# Reading a minibinder's interface with a muconolactone isomerase domain

The starting design is a 91-residue minibinder that lays its first two helices against a bacterial muconolactone isomerase domain-containing protein.

Target sequence: MKFLVLFRMELALLSGEMATAVARMPRYAGPLEEKGKVLARYHLVGQHGGAWIYDVGSNEELERLLAMSPVYNFARYEIHPLADMPDPAAGLTEMPG

Starting binder sequence: MTKLAILLVVIYLMSDDEELKELAFRLLEKVVDAEDKGFGPEDISDKDIEDIIYALEEFINNHDFSDNPKLYKEFRSMLEEYKEILRKRRQ

Backbone model:
Amino acid sequence: MKFLVLFRMELALLSGEMATAVARMPRYAGPLEEKGKVLARYHLVGQHGGAWIYDVGSNEELERLLAMSPVYNFARYEIHPLADMPDPAAGLTEMPG
Amino acid sequence: MTKLAILLVVIYLMSDDEELKELAFRLLEKVVDAEDKGFGPEDISDKDIEDIIYALEEFINNHDFSDNPKLYKEFRSMLEEYKEILRKRRQ
Repeated sequence: MKFLVLFRMELALLSGEMATAVARMPRYAGPLEEKGKVLARYHLVGQHGGAWIYDVGSNEELERLLAMSPVYNFARYEIHPLADMPDPAAGLTEMPG
Repeated sequence: MTKLAILLVVIYLMSDDEELKELAFRLLEKVVDAEDKGFGPEDISDKDIEDIIYALEEFINNHDFSDNPKLYKEFRSMLEEYKEILRKRRQ
């Protein structure tokens, strides 16, 4: 199951704890990328946040992985479940003619 | 070094200079690691002090603080603090 997870850092919460959390994101992200639980990570252009693609087995797994993020308490989250899109061109390519 | 870490994350999040953002993040990791070990500014290498000064000065000189003069003062104060630390080490 794939999810587009958008998060934006809440600068009103800027603190030593938030700075520590940001510094620790590679320790959180690295193992998840190695396990295939995070497929891609992007910065949100013009915003203080990220767009990550999670690939997990359940909503419960996603919730657990997000709660483990060092920045979970310092960011606002949007969760967008994703589905595969059928390739329209593949159907046309296989048609005779 | 909590105040420094806060300003380094500001540089990382708000700078439009990718090299400066990368430097700020590397410095942030070092500072947080040092704090975890109970270290203070006296335990930071001269090279890292120089990199901290460079990062603060570059951000001060290139960021528009018009809407946040309090933040400007915090960056200026931190810059002067670390310049003084380096000056004292060289006496």

Binder helix 1 touches target loop residues L14, S15 and H48 and reaches the helix beginning at G16. Binder helix 2 lies along that target helix, from T20 to P26. All structures and binding changes here are computed by a model, not measured. Each variant is compared with the parent, the best design so far, and every mutation is in the binder.

## 1. L28F

Problem: Binder L28 packs against target V22 and A23. True or false: L28F is predicted to favor binding.

Solution: False; it strongly disfavors predicted binding, and the model cannot place the binder reliably. A rigid ring probably needs more room than exists against this helix.

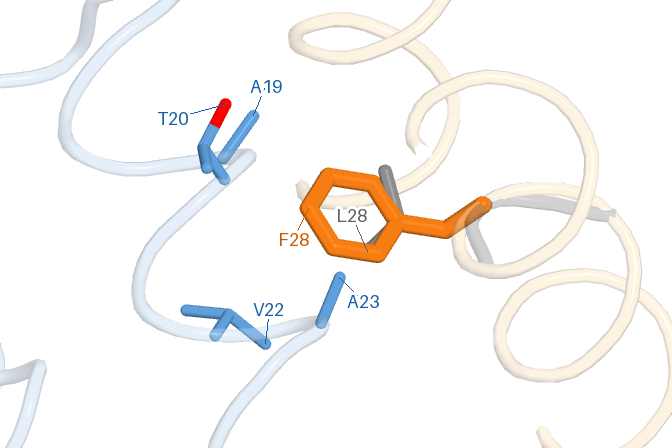
L28F laid onto the parent's pose near target V22 and A23, with the old side chain gray, the new one orange and target residues blue. Only one of the repeated predictions is pictured each time, with dashes for its possible hydrogen bonds; only those that persist from model to model count as bonds in the text.

## 2. L13G

Problem: The backbone of binder L13 hydrogen-bonds to target H48. Does L13G favor predicted binding or disfavor it?

Solution: It disfavors it heavily, leaving no dependable pose. Glycine could still make a backbone bond, so the likelier causes are lost hydrophobic bulk and a floppier helix.

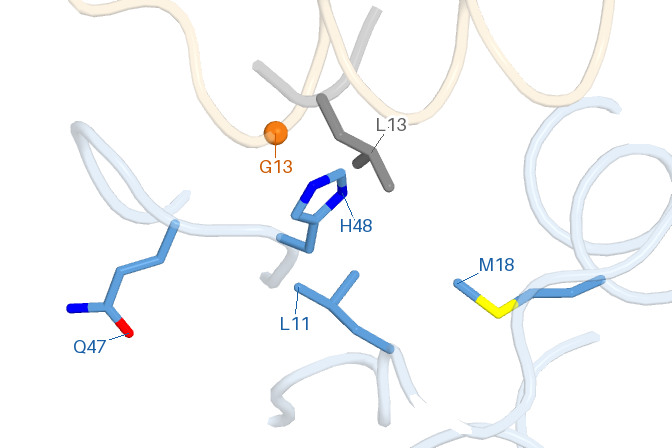
L13G beside target L11, M18 and H48.

## 3. E29R+V32A

Problem: Binder E29 grazes target A23 and P26, while V32 rests on target T20 and A23. If we introduce E29R+V32A, does predicted binding go down?

Solution: Yes, it drops sharply, and the placement becomes uncertain. Either the charge reversal near target arginines or the smaller side chain at 32 could be responsible; this variant cannot separate them.

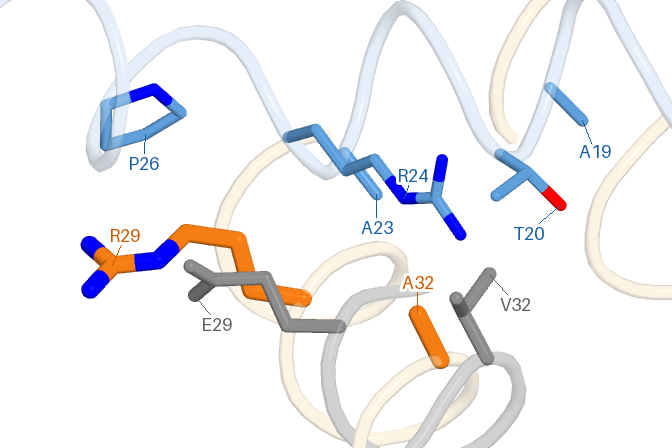
E29R+V32A with target T20, A23, R24 and P26.

## 4. V32L

Problem: Binder V32 sits against target T20 and A23. Does V32L hurt modelled binding?

Solution: Yes, it hurts, and no trustworthy pose emerges. Leucine is also hydrophobic, but its extra reach may hold the helices apart.

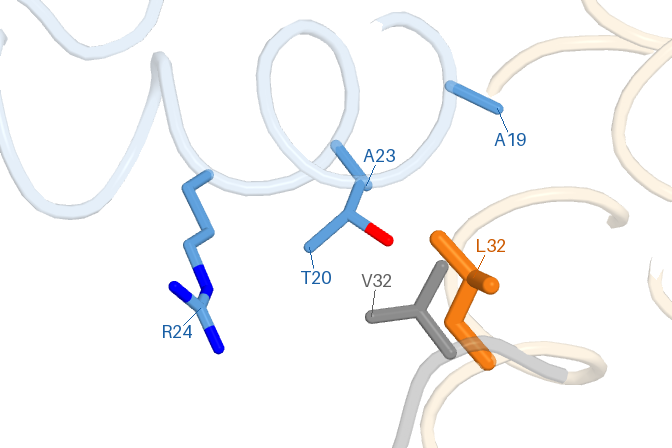
V32L facing target T20 and A23.

## 5. F25L

Problem: Binder F25 covers target V22, A23 and P26. Classify F25L as affinity-enhancing, affinity-reducing or neutral in the prediction.

Solution: Neutral, so the parent stays. Of those partners, L25 keeps only P26. Binder K21 gains target H43 and binder E29 settles on A23, while binder V10 loses target L14. These shifts may offset one another, and the ring seems dispensable.

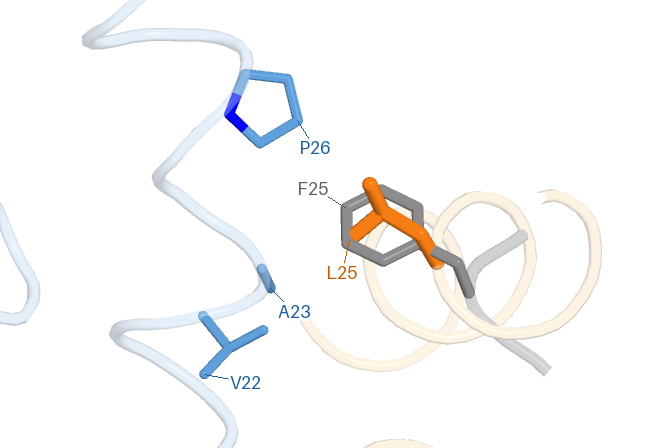
F25L over target V22, A23 and P26.

## 6. M14T

Problem: Binder M14 leans on target H48. If we make M14T, do we lose predicted affinity?

Solution: No, it is about the same, and the parent is retained. T14 only brushes target L11, but binder L13 now packs there, perhaps making up for the lost H48 contact.

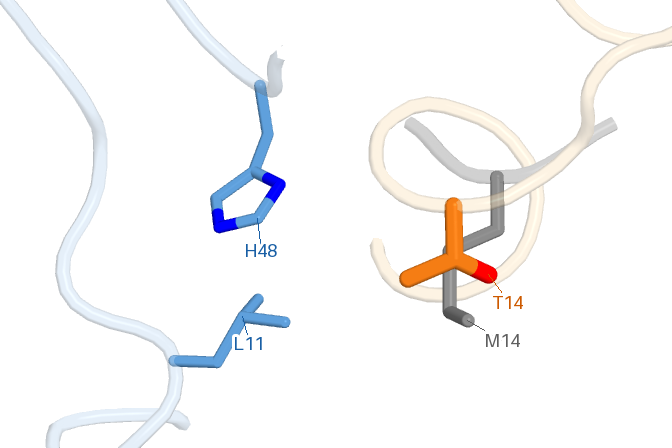
M14T near target L11 and H48.

## 7. D36E

Problem: Binder D36 forms a salt bridge with target R24. True or false: D36E is expected to favor binding.

Solution: True, and this variant becomes the parent. E36 keeps the bridge, although binder V9 loses target V22. Glutamate's extra methylene may let it reach the arginine more comfortably, and it generally suits helices better than aspartate.

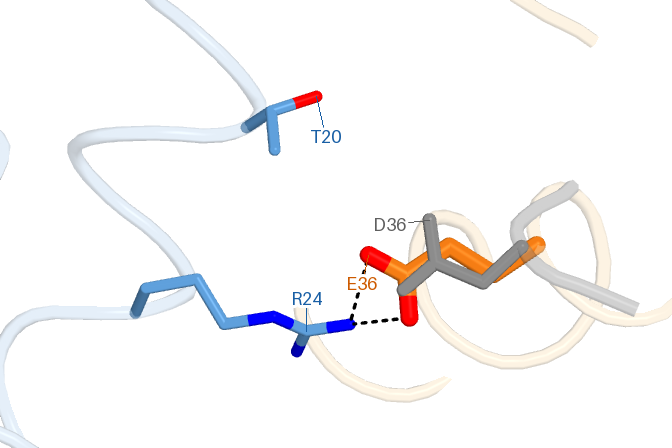
D36E with target T20 and R24.

## 8. E29K

Problem: Binder E29 makes only glancing contact with target A23 and P26. Does E29K favor computed binding or disfavor it?

Solution: It disfavors it, even though K29 packs on A23 and binder V9 regains target V22. A positive charge is plausibly unwelcome near target R24 and R27.

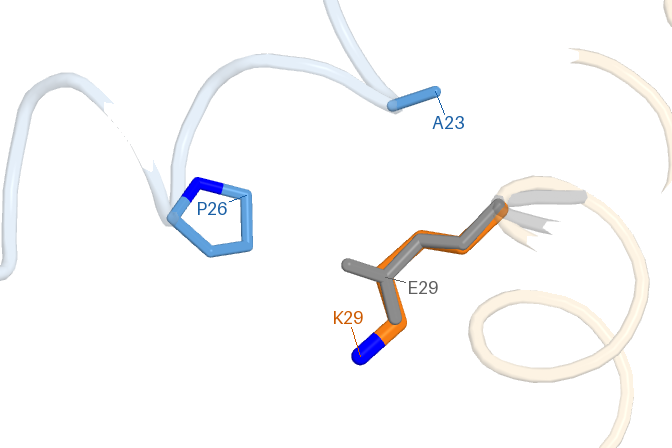
E29K beside target A23 and P26.

## 9. V32A

Problem: Binder V32 still packs on target T20 and A23. If we introduce V32A alone, does predicted binding go down?

Solution: Yes, steeply. A32 merely skims target A23 and R24, and the return of binder V9 to target V22 does not compensate. With leucine also unfavorable, the site appears to need valine's size. This mutation could explain variant 3's loss, although the parent differed.

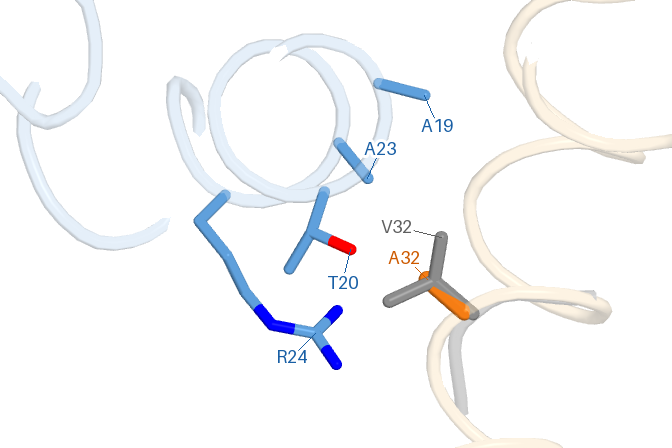
V32A opposite target T20, A23 and R24.

## 10. L28F

Problem: In the parent carrying E36, binder L28 contacts target A19, V22 and A23. Does L28F hurt predicted binding here?

Solution: Yes, badly, and again the pose is unresolved. The change at 36 evidently makes no room for a ring at 28.

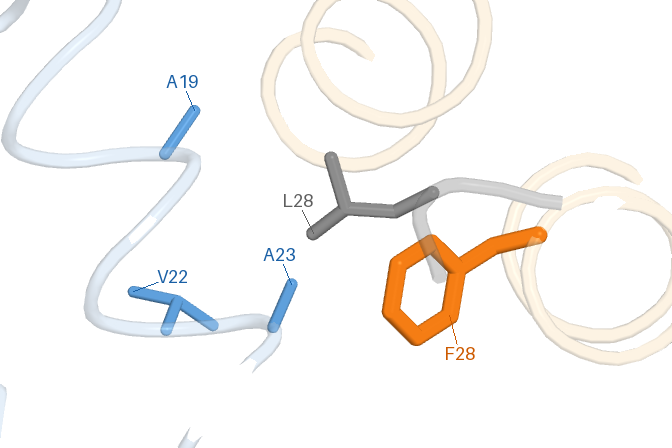
L28F against target A19, V22 and A23.

## 11. E18Y

Problem: Binder E18, in helix 2, has no lasting contact with the target. Classify E18Y by its predicted effect: affinity-enhancing, affinity-reducing or neutral.

Solution: Affinity-enhancing, so Y18 joins E36 in the parent. The tyrosine makes no persistent contact either, though binder V9 recovers target V22. That recovery also occurred in losing variants, so the contacts leave this gain unexplained.

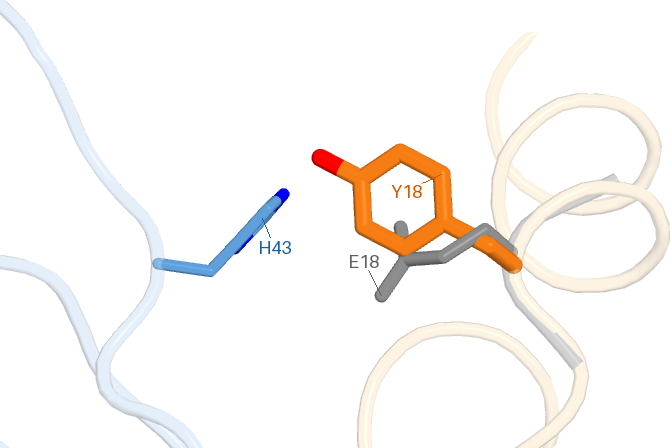
E18Y with target H43.

## 12. V32Y+D33Y

Problem: Binder V32 meets target T20 and A23, and in this parent D33 forms salt bridges with target R24 and R27. If we make V32Y+D33Y, do we lose predicted affinity?

Solution: Yes, it falls far, with no credible placement. Tyrosine may crowd position 32, and it removes the charge at 33. Neither mutation can be blamed alone.

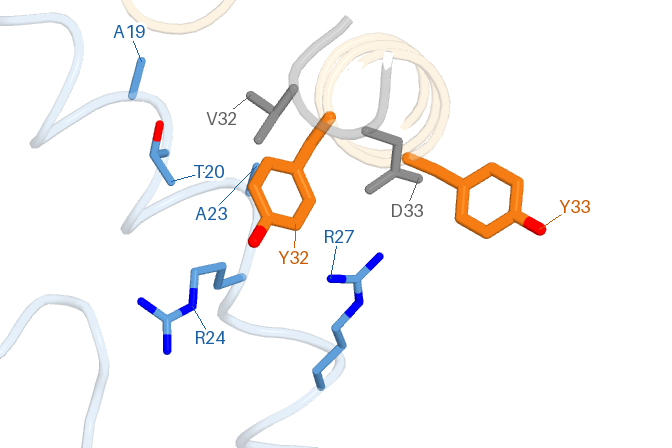
V32Y+D33Y near target T20, A23, R24 and R27.

## 13. V9A+F25M

Problem: Binder V9 touches target A19 and V22, and F25 touches target V22, A23 and P26. True or false: V9A+F25M is predicted to favor binding.

Solution: True, and both mutations are carried forward. A9 keeps A19, and M25 keeps V22 and P26. Binder E29 now packs on P26, while binder L13 stops packing on target H48. Less bulk and a flexible methionine may let the helices settle better, but the credit cannot be divided.

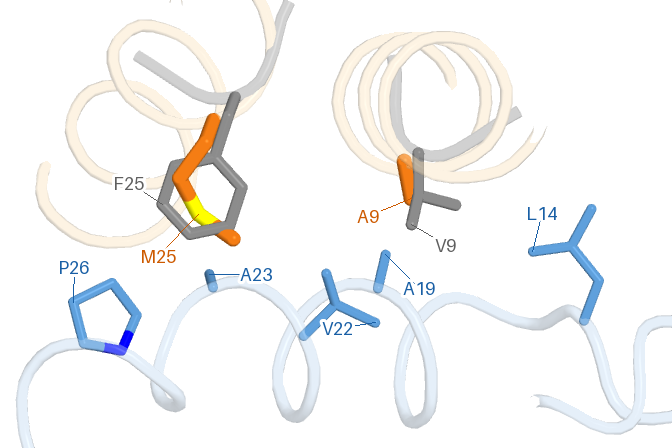
V9A+F25M around target A19, V22, A23 and P26.

## 14. I6F

Problem: Binder I6 nestles against target L14, S15 and G16. Does I6F favor modelled binding or disfavor it?

Solution: It strongly disfavors it. F6 retains L14 and S15 but loses G16. A flat ring probably fits less closely than isoleucine where the target's loop turns into a helix.

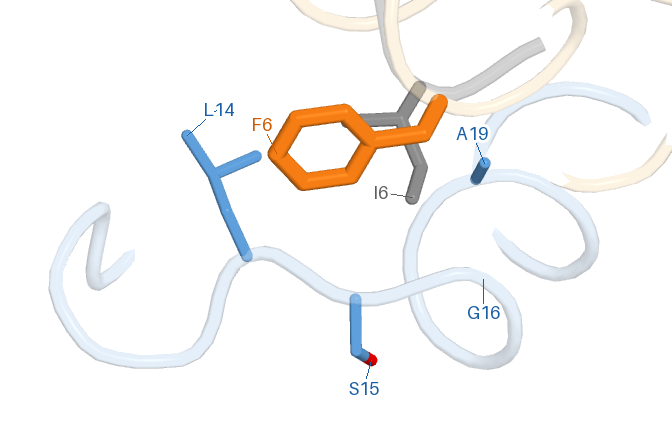
I6F at target L14, S15 and G16.

## 15. L28W

Problem: Binder L28 lies against target V22 and A23. If we introduce L28W, does predicted binding go down?

Solution: Yes, it plunges, and the model settles on no convincing pose. Tryptophan is larger even than phenylalanine, which supports the inference that this space is tight.

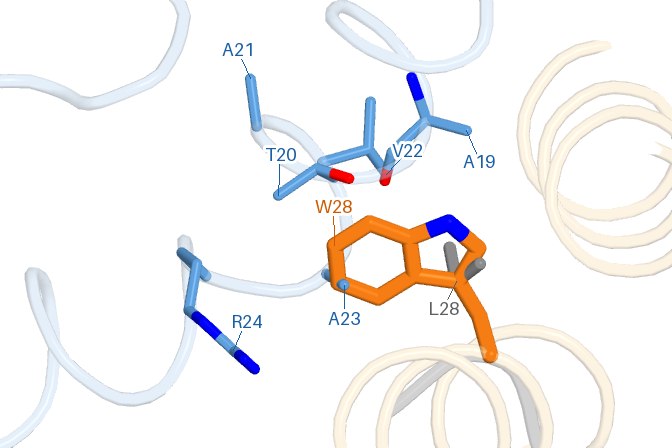
L28W laid onto the parent's pose, with target A19, V22 and A23.

## 16. L13Y

Problem: Binder L13 now packs on target M9 and keeps its backbone hydrogen bond to target H48. Does L13Y hurt computed binding?

Solution: Yes, severely. Y13 touches target M9, V22, H48 and G49, but the hydrogen bond disappears. The ring may push the backbone out of position. Given the glycine result, a medium-sized side chain seems to fit best.

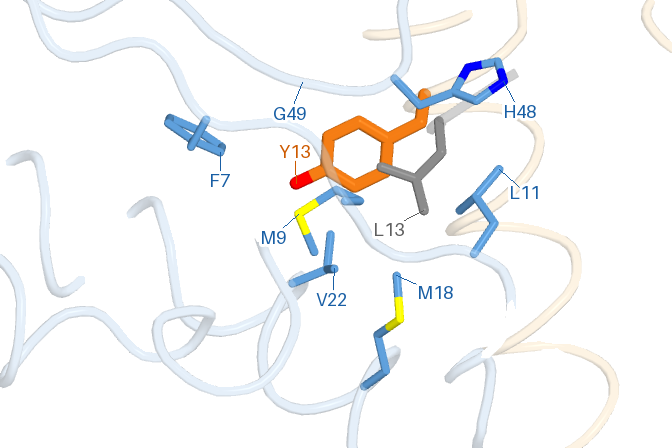
L13Y among target M9, V22, H48 and G49.

## The resulting design

The best design is variant 13, which carries V9A+E18Y+F25M+D36E. It is predicted to bind far better than the start, and its interface is modelled with confidence. Here binder Y18 does pack on target H43, as does binder Y12.

Final binder sequence: MTKLAILLAVIYLMSDDYELKELAMRLLEKVVDAEEKGFGPEDISDKDIEDIIYALEEFINNHDFSDNPKLYKEFRSMLEEYKEILRKRRQ

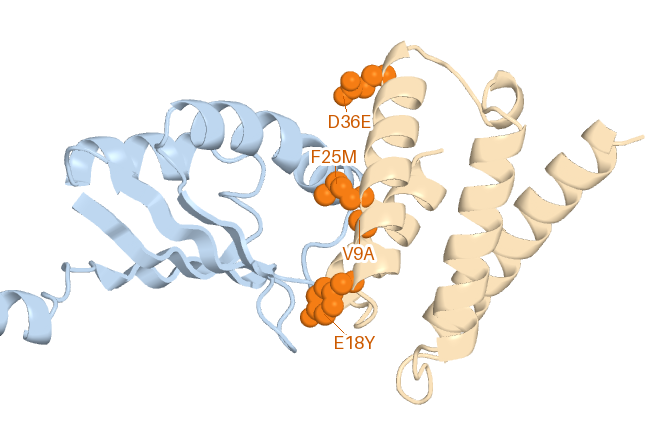
The final complex, with the target pale blue, the binder pale orange and side chains that differ from the start as orange spheres.

## What this target wants

The predictions favor closely sized aliphatic side chains at the heart of the interface. These are binder I6 against target L14 to G16, L13 against target M9 with its backbone bonded to H48, L28 on target V22 and A23, and V32 on target T20 and A23. They disfavor aromatic rings at binder positions 6, 13 and 28, glycine at 13, and both alanine and leucine at 32.

Near target R24 and R27, the predictions favor acidic binder residues: glutamate over aspartate at 36, and glutamate over lysine at 29. Binder D33 bridges both arginines, though it is never tested alone.

Binder positions 14 and 25 appear more forgiving. Methionine at 25 is favored together with alanine at 9, and tyrosine is favored at 18. Extra contacts alone do not improve predicted binding, especially when they come at the cost of the hydrogen bond to target H48.